Shaping a minibinder against a DUF2624 protein

The target is a DUF2624 domain-containing protein from Bacillaceae: MNPIVRQMVNQKIRNLTVKELIKLGRENNISLTVKQATAVLNILQDQPFDIGNKNIVLNVNNQLKQLDPALYKKARQLLKPYESYLDYSLD

The starting design is a 92-residue minibinder: MSKEFSEEEKKELRLRLYIGVVGSALFKTGKFKDEETFKEVMDKFQEFLNSPAYSSEESLIKFLMEVLDMSEEEAKEIVKEEKELLKESLNN

This is the structural model for those sequences.
Amino acid sequence: MNPIVRQMVNQKIRNLTVKELIKLGRENNISLTVKQATAVLNILQDQPFDIGNKNIVLNVNNQLKQLDPALYKKARQLLKPYESYLDYSLD
Amino acid sequence: MSKEFSEEEKKELRLRLYIGVVGSALFKTGKFKDEETFKEVMDKFQEFLNSPAYSSEESLIKFLMEVLDMSEEEAKEIVKEEKELLKESLNN
Repeated sequence: MNPIVRQMVNQKIRNLTVKELIKLGRENNISLTVKQATAVLNILQDQPFDIGNKNIVLNVNNQLKQLDPALYKKARQLLKPYESYLDYSLD
Repeated sequence: MSKEFSEEEKKELRLRLYIGVVGSALFKTGKFKDEETFKEVMDKFQEFLNSPAYSSEESLIKFLMEVLDMSEEEAKEIVKEEKELLKESLNN
């Protein structure tokens, strides 16, 4: 994976706020409550997120699927441009 | 501990800042959503990072204006916001 892309994604996820996530959701026709956005961020930020680590990403994906399958599907769509940089498959 | 940074630490902090700035610009403009646009911006950003202009914040602002079609005011605001975020990440 391109190391600059890896660091850029990791930095953005680490610094993502509830306000930014709610705004992103609204821009994509997803109405998130503060509680919902907080739950998503807890999953993303509970451990050092690394888009270059398959095991971390798969674990995060499973937690998001359990939290809200429809939201998970939308999140995959938003991350689609970055999937071409992955050295692994999300299946 | 020490408040002084080595030359290697200063370079790492500058890289963190510039990655944060370009990442935030891609996010705010929505240009991260188009794969071809994202690849083009990242290729140009890589060239910028390898150029003599990398050490200049003025050149970073020009990069945002020319590559991401931002106004000077928008570019300056992103840089200001990302500096504040970086400063906070270094404090307790």

The site has two largely hydrophobic patches. Target I4, V5 and M8 meet the binder's first two helices, while target L24, P81, Y82 and Y85 meet the connecting loop and its flanks. All structures and binding outcomes here come from computation, not experiment. Swaps always name binder residues, and each variant is built on the best design so far and compared with it.

What does I19M/V22I/F32L/M42V do? Binder I19, V22 and M42 surround target M8, while F32 in the loop rests on target L24 and Y82. Predicted affinity decreases sharply, and no reliable binding arrangement emerges. All four positions stay hydrophobic, so shape probably matters too.

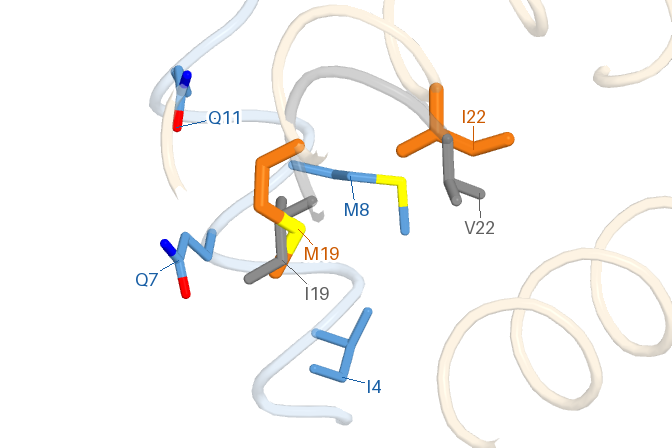
I19M/V22I, with old side chains in gray, new ones in orange, and target I4, Q7, M8 and Q11 in blue. Dashes in these pictures mark polar contacts in a single prediction; the discussion ignores those that don't recur across predictions.

What about I19N alone? This first-helix isoleucine lies against target I4, Q7 and M8. The swap is predicted to be severely damaging, leaving the binder's placement uncertain. A short polar amide probably cannot cover that nonpolar surface.

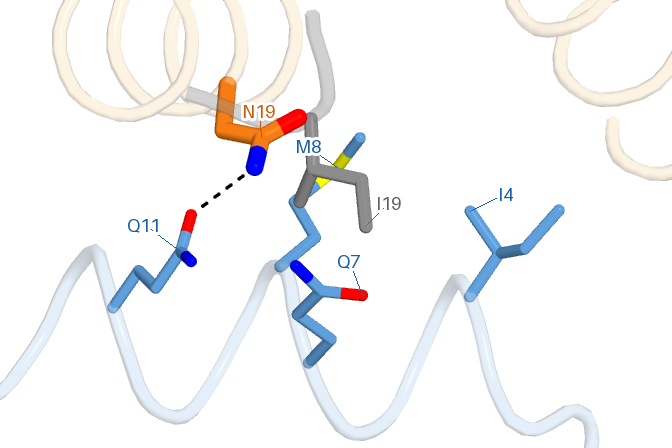
I19N beside target I4, Q7, M8 and Q11.

How does L15E/I19A/F32N/T37K fare? Binder I19 and F32 each serve one patch, L15 grazes target I4, and T37 has no lasting partner. The variant is computed to be highly unfavorable, with no dependable complex. Stripping hydrophobic bulk from both patches is a plausible cause.

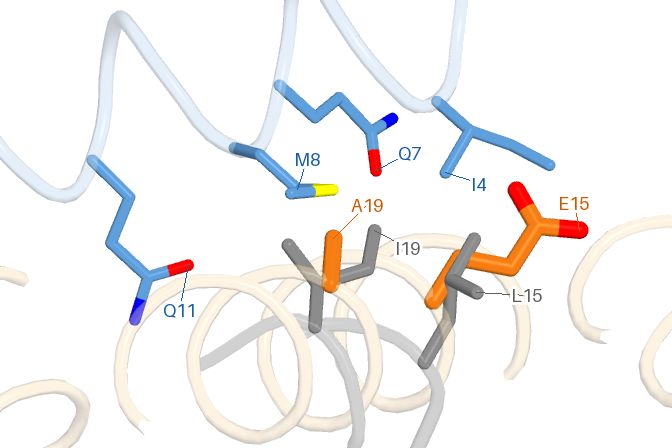
L15E/I19A beside target I4, Q7, M8 and Q11.

And I19N/F32M, which again changes the residues against target M8 and Y82? Predicted affinity decreases steeply, and the binder finds no convincing position. I19N did that alone, so this says little about methionine.

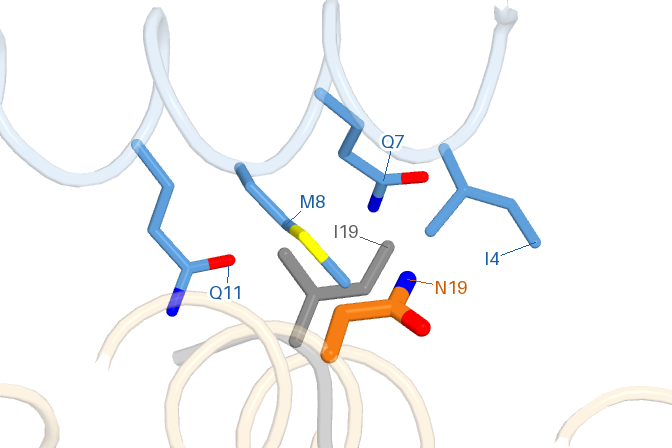
I19N facing target I4, Q7, M8 and Q11.

What happens with F32W/E35P? Near binder F32, E35 in the second helix touches target P81 and hydrogen-bonds to target S84. The pair is predicted to be advantageous and is carried forward. W32 keeps target L24 and Y82, reaches L78, and adds a backbone hydrogen bond to Y82, while P35 nestles against target P81 and Y82. Fuller coverage of this patch may explain the gain, though neither swap is isolated.

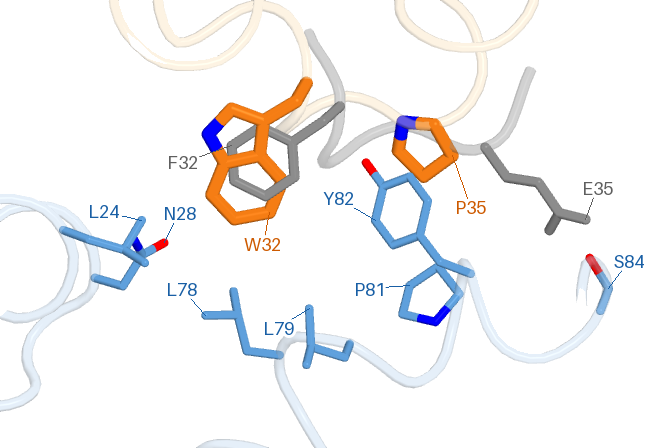
F32W/E35P among target L24, L78, P81, Y82 and S84.

What follows from L15V/G23L/W32D/S89E? Binder W32 sits against the second patch, whereas L15 skims target I4 and Q7, G23 target M8, and S89 target R14. The result is computed to be very unfavorable, with no trustworthy arrangement. Putting a charge where the indole met nonpolar side chains is a likely contributor.

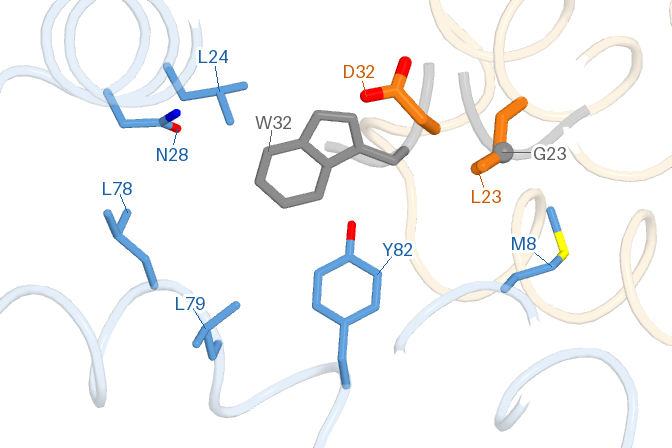
G23L/W32D with target M8, L24, L78 and Y82.

Does G20A/F27L/Q46R/L85F make a difference? Binder F27 leans on target K12 and L24, and L85 on target N15, while G20 and Q46 brush target Q11 and I4, respectively. The set is predicted to be tolerated, with no real gain, and is not kept. L27 retains only target K12, R46 loses its light contact, and A20 and F85 keep the same partners. These may be peripheral changes, or their effects may cancel.

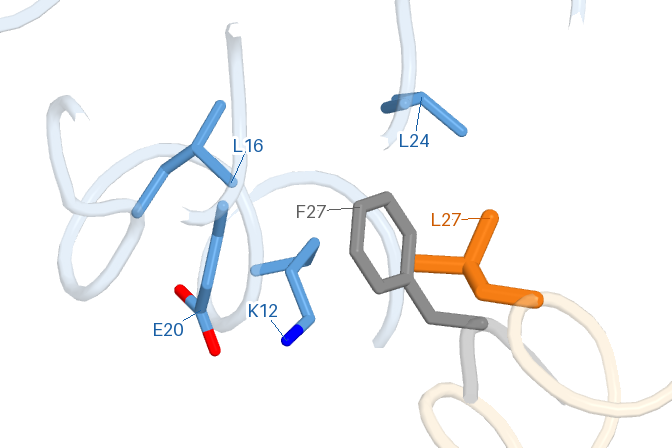
F27L near target K12, L16, E20 and L24.

How about L15A/W32Y/F45M/L49F? Besides the loop tryptophan and lightly engaged L15, this alters second-helix F45, on target I4 and M8, and L49, on target I4. Predicted affinity decreases. Y32 gains a hydrogen bond to target N28 but stops packing against L78 and Y82. F49 still meets target I4, which M45 only grazes. New polar contacts may not repay the lost packing.

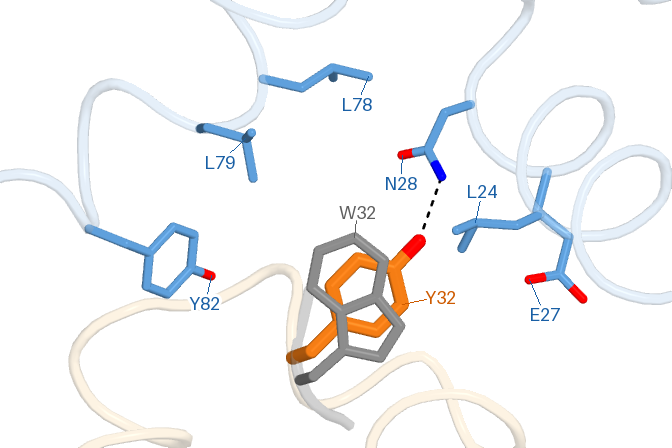
W32Y among target L24, N28, L78 and Y82.

What does F27L do by itself, replacing the first-helix ring against target K12 and L24? Predicted affinity increases, and the swap joins the best design so far. L27 holds target K12, while binder W32 now meets target N28 and binder K33 hydrogen-bonds to the backbone of target E27. The smaller side chain may let the loop settle, a benefit its three earlier companions apparently offset.

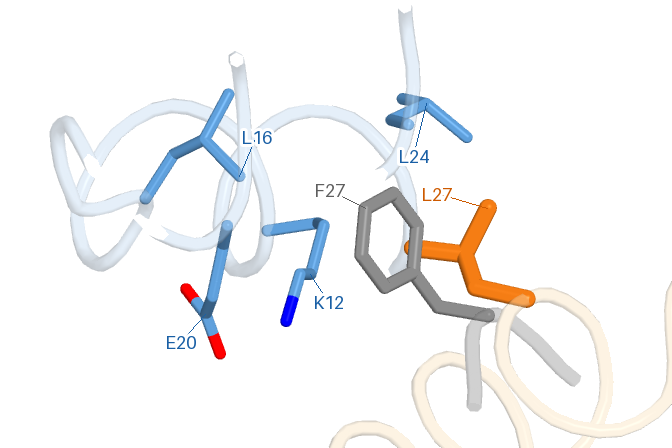
F27L alongside target K12, L16, E20 and L24.

Where does R16Y/I19K/G23M/W32Y lead? Binder R16 makes a backbone hydrogen bond to target Q11, I19 and G23 face target M8, and W32 touches target N28, L78 and Y82. The variant is computed to be unfavorable. Y16 and K19 hydrogen-bond to target N15 and Q7, respectively, and M23 spreads across target M8, V9 and K12. However, packing on target I4, L78 and Y82 is lost, which may outweigh those additions. Lysine's long carbon stem still reaches target M8, perhaps partly standing in for isoleucine.

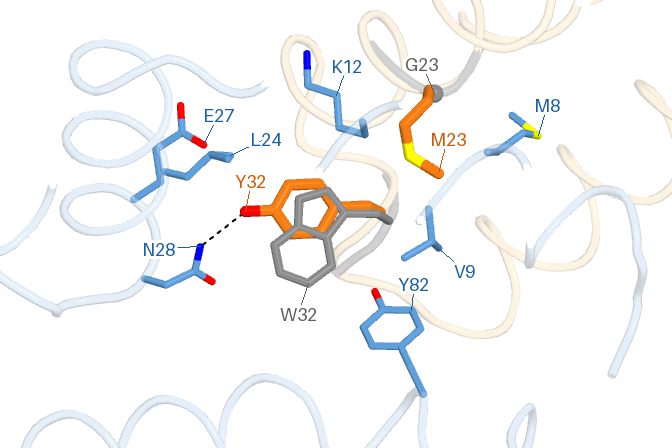
G23M/W32Y with target M8, V9, K12, L24, N28 and Y82.

What is the effect of G23W/L26W/P35L/F38V? Binder G23 and L26 skim target M8, P35 meets target P81 and Y82, and F38 meets target Y82 and Y85. The combination is predicted to be severely damaging. Both tryptophans reach target M8, and L35 and V38 keep the old partners, but binder I19, L27 and K33 lose contacts with target I4, K12 and E27, respectively. The added bulk may shift the binder.

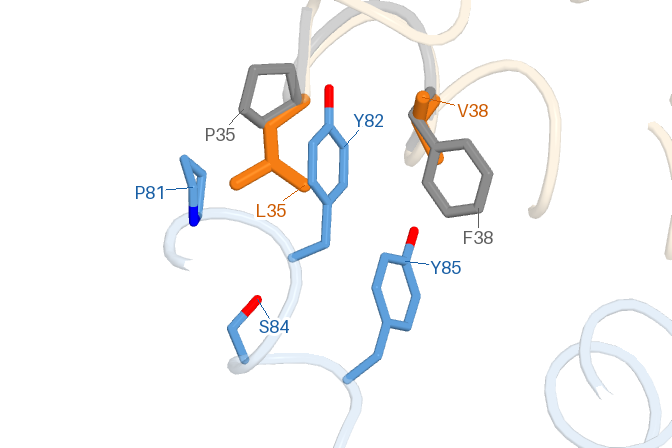
P35L/F38V against target P81, Y82, S84 and Y85.

How does the second helix take M42Y/L49F? Binder M42 spans target I4, V5 and M8, and L49 touches target I4. Predicted affinity decreases greatly. Y42 now meets target V5 and Y85, F49 has no stable partner, and binder F45 leaves target M8. The rigid rings may be too large for this stretch.

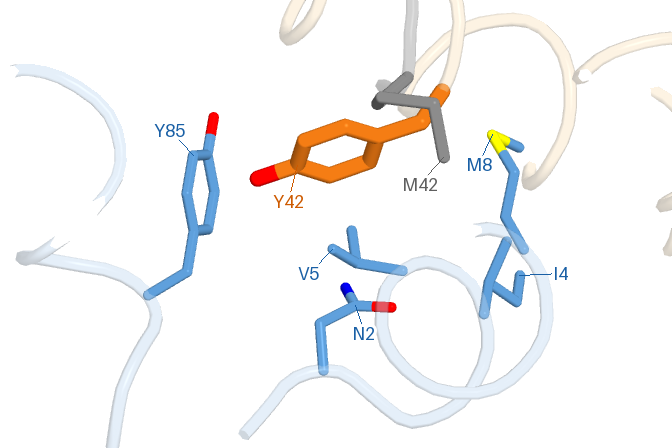
M42Y among target I4, V5, M8 and Y85.

What comes of L15M/R16K/P35G/F38W? Binder L15 and R16 lie by target Q7 and Q11, while P35 and F38 cover target P81, Y82 and Y85. This is computed to be strongly unfavorable. K16 preserves the backbone bond, but G35 disengages and W38 trades target Y82 for V5. Less packing around that tyrosine, plus glycine's flexibility, could be responsible.

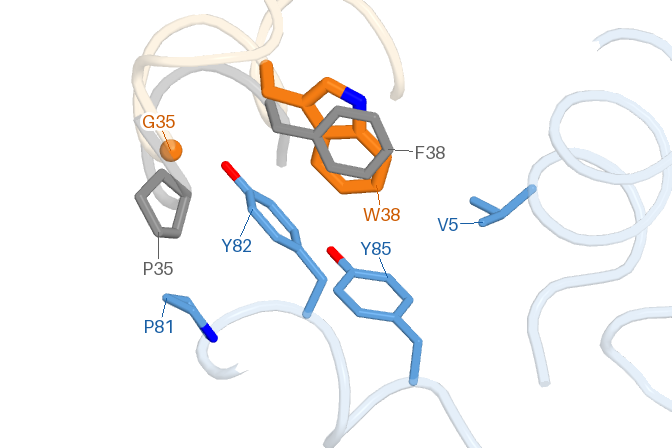
P35G/F38W near target V5, P81, Y82 and Y85.

What about K33L? This loop lysine hydrogen-bonds to target N28 and the backbone of target E27, and makes a backbone bond to target Y82. The swap is predicted to be damaging. Only the last bond survives, and binder W32 loses target N28. Leucine's side chain cannot donate hydrogen bonds, so the loop probably loses a tether.

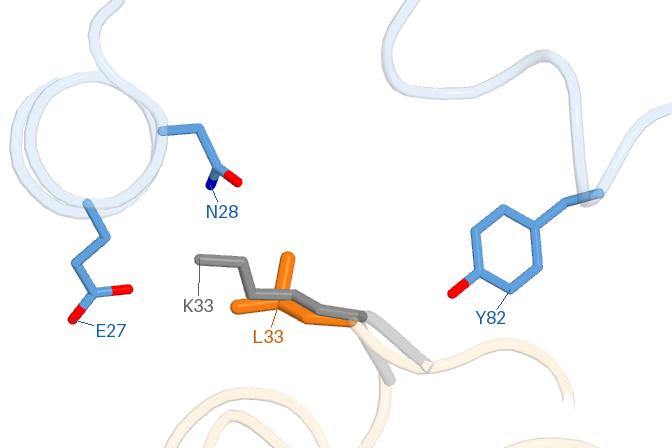
K33L beside target E27, N28 and Y82.

How does I19G/V22E play out, changing two first-helix residues that rest on target M8? Predicted affinity decreases sharply. G19 only brushes target M8 and Q11, E22 sets a charge against M8, and binder R16 loses its backbone bond and sits near the like-charged target R14. Lost hydrophobic cover and repulsion may both contribute.

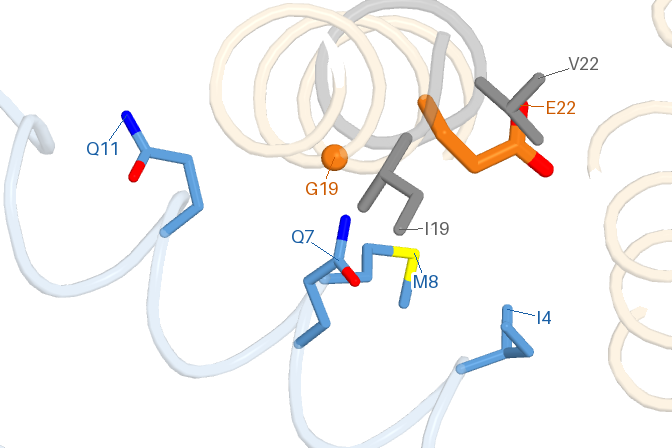
I19G/V22E facing target I4, Q7, M8 and Q11.

Does V67K matter, at a third-helix position with no persistent target contact? Predicted affinity is essentially unchanged, and the swap is not retained. The lysine also stays clear of the target, which likely explains the result.

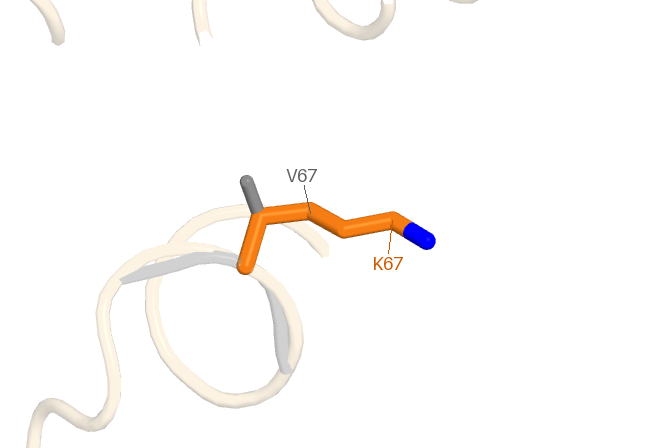
V67K, with no target residue close enough to draw.

What does L15R/M42I/Q46A/S89E bring? Binder L15 grazes target I4 and Q7, M42 covers target I4, V5 and M8, Q46 skims target N2 and I4, and fourth-helix S89 now has no steady partner. Predicted affinity increases, and all four swaps are kept. R15 hydrogen-bonds to target Q7 and E89 to target N15. I42 retains target V5 and M8, though it and binder I19 release target I4, which A46 still brushes. The new bonds at the rim may help, but no single swap can be credited.

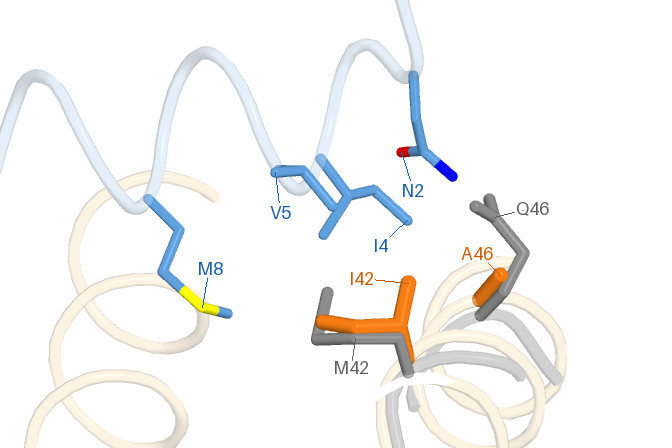
M42I/Q46A beside target N2, I4, V5 and M8.

The best design overall carries L15R/F27L/F32W/E35P/M42I/Q46A/S89E, with a confidently modelled interface and predicted affinity far above that of the start: MSKEFSEEEKKELRRRLYIGVVGSALLKTGKWKDPETFKEVIDKFAEFLNSPAYSSEESLIKFLMEVLDMSEEEAKEIVKEEKELLKEELNN

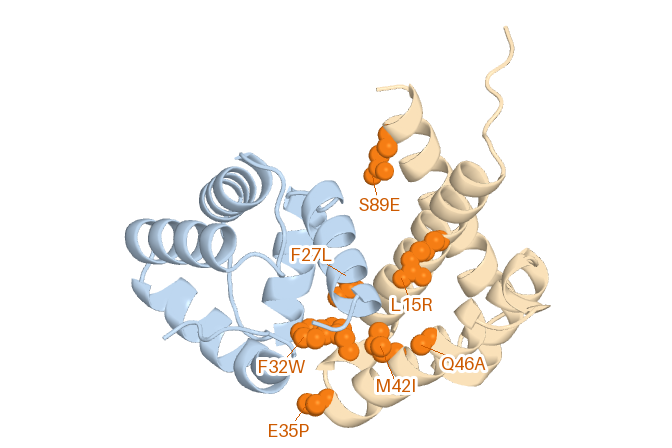
The final complex, with the target pale blue, the binder pale orange, and side chains changed from the start as orange spheres.

Against this target, the predictions favor closely fitted hydrophobic side chains edged by hydrogen bonds. Target I4, V5 and M8 are well served by medium aliphatic residues at binder positions 19, 22, 42 and 49, with phenylalanine at 45. Around target Y82, the favored binder set is W32, P35 and F38. Single swaps give the clearest evidence, preferring isoleucine to asparagine at 19, leucine to phenylalanine at 27, and lysine to leucine at 33. Binder R15 and E89 offer polar partners for target Q7 and N15, though they are supported only as part of a group.

The predictions argue against a short polar residue at binder position 19 and against removing the hydrogen-bond donor at 33. Less directly, the combined swaps warn against tiny residues at 19 or 35, charge at 22 or 32, shrinking the tryptophan at 32, and crowding target M8 with large rings at 23, 26 or 42.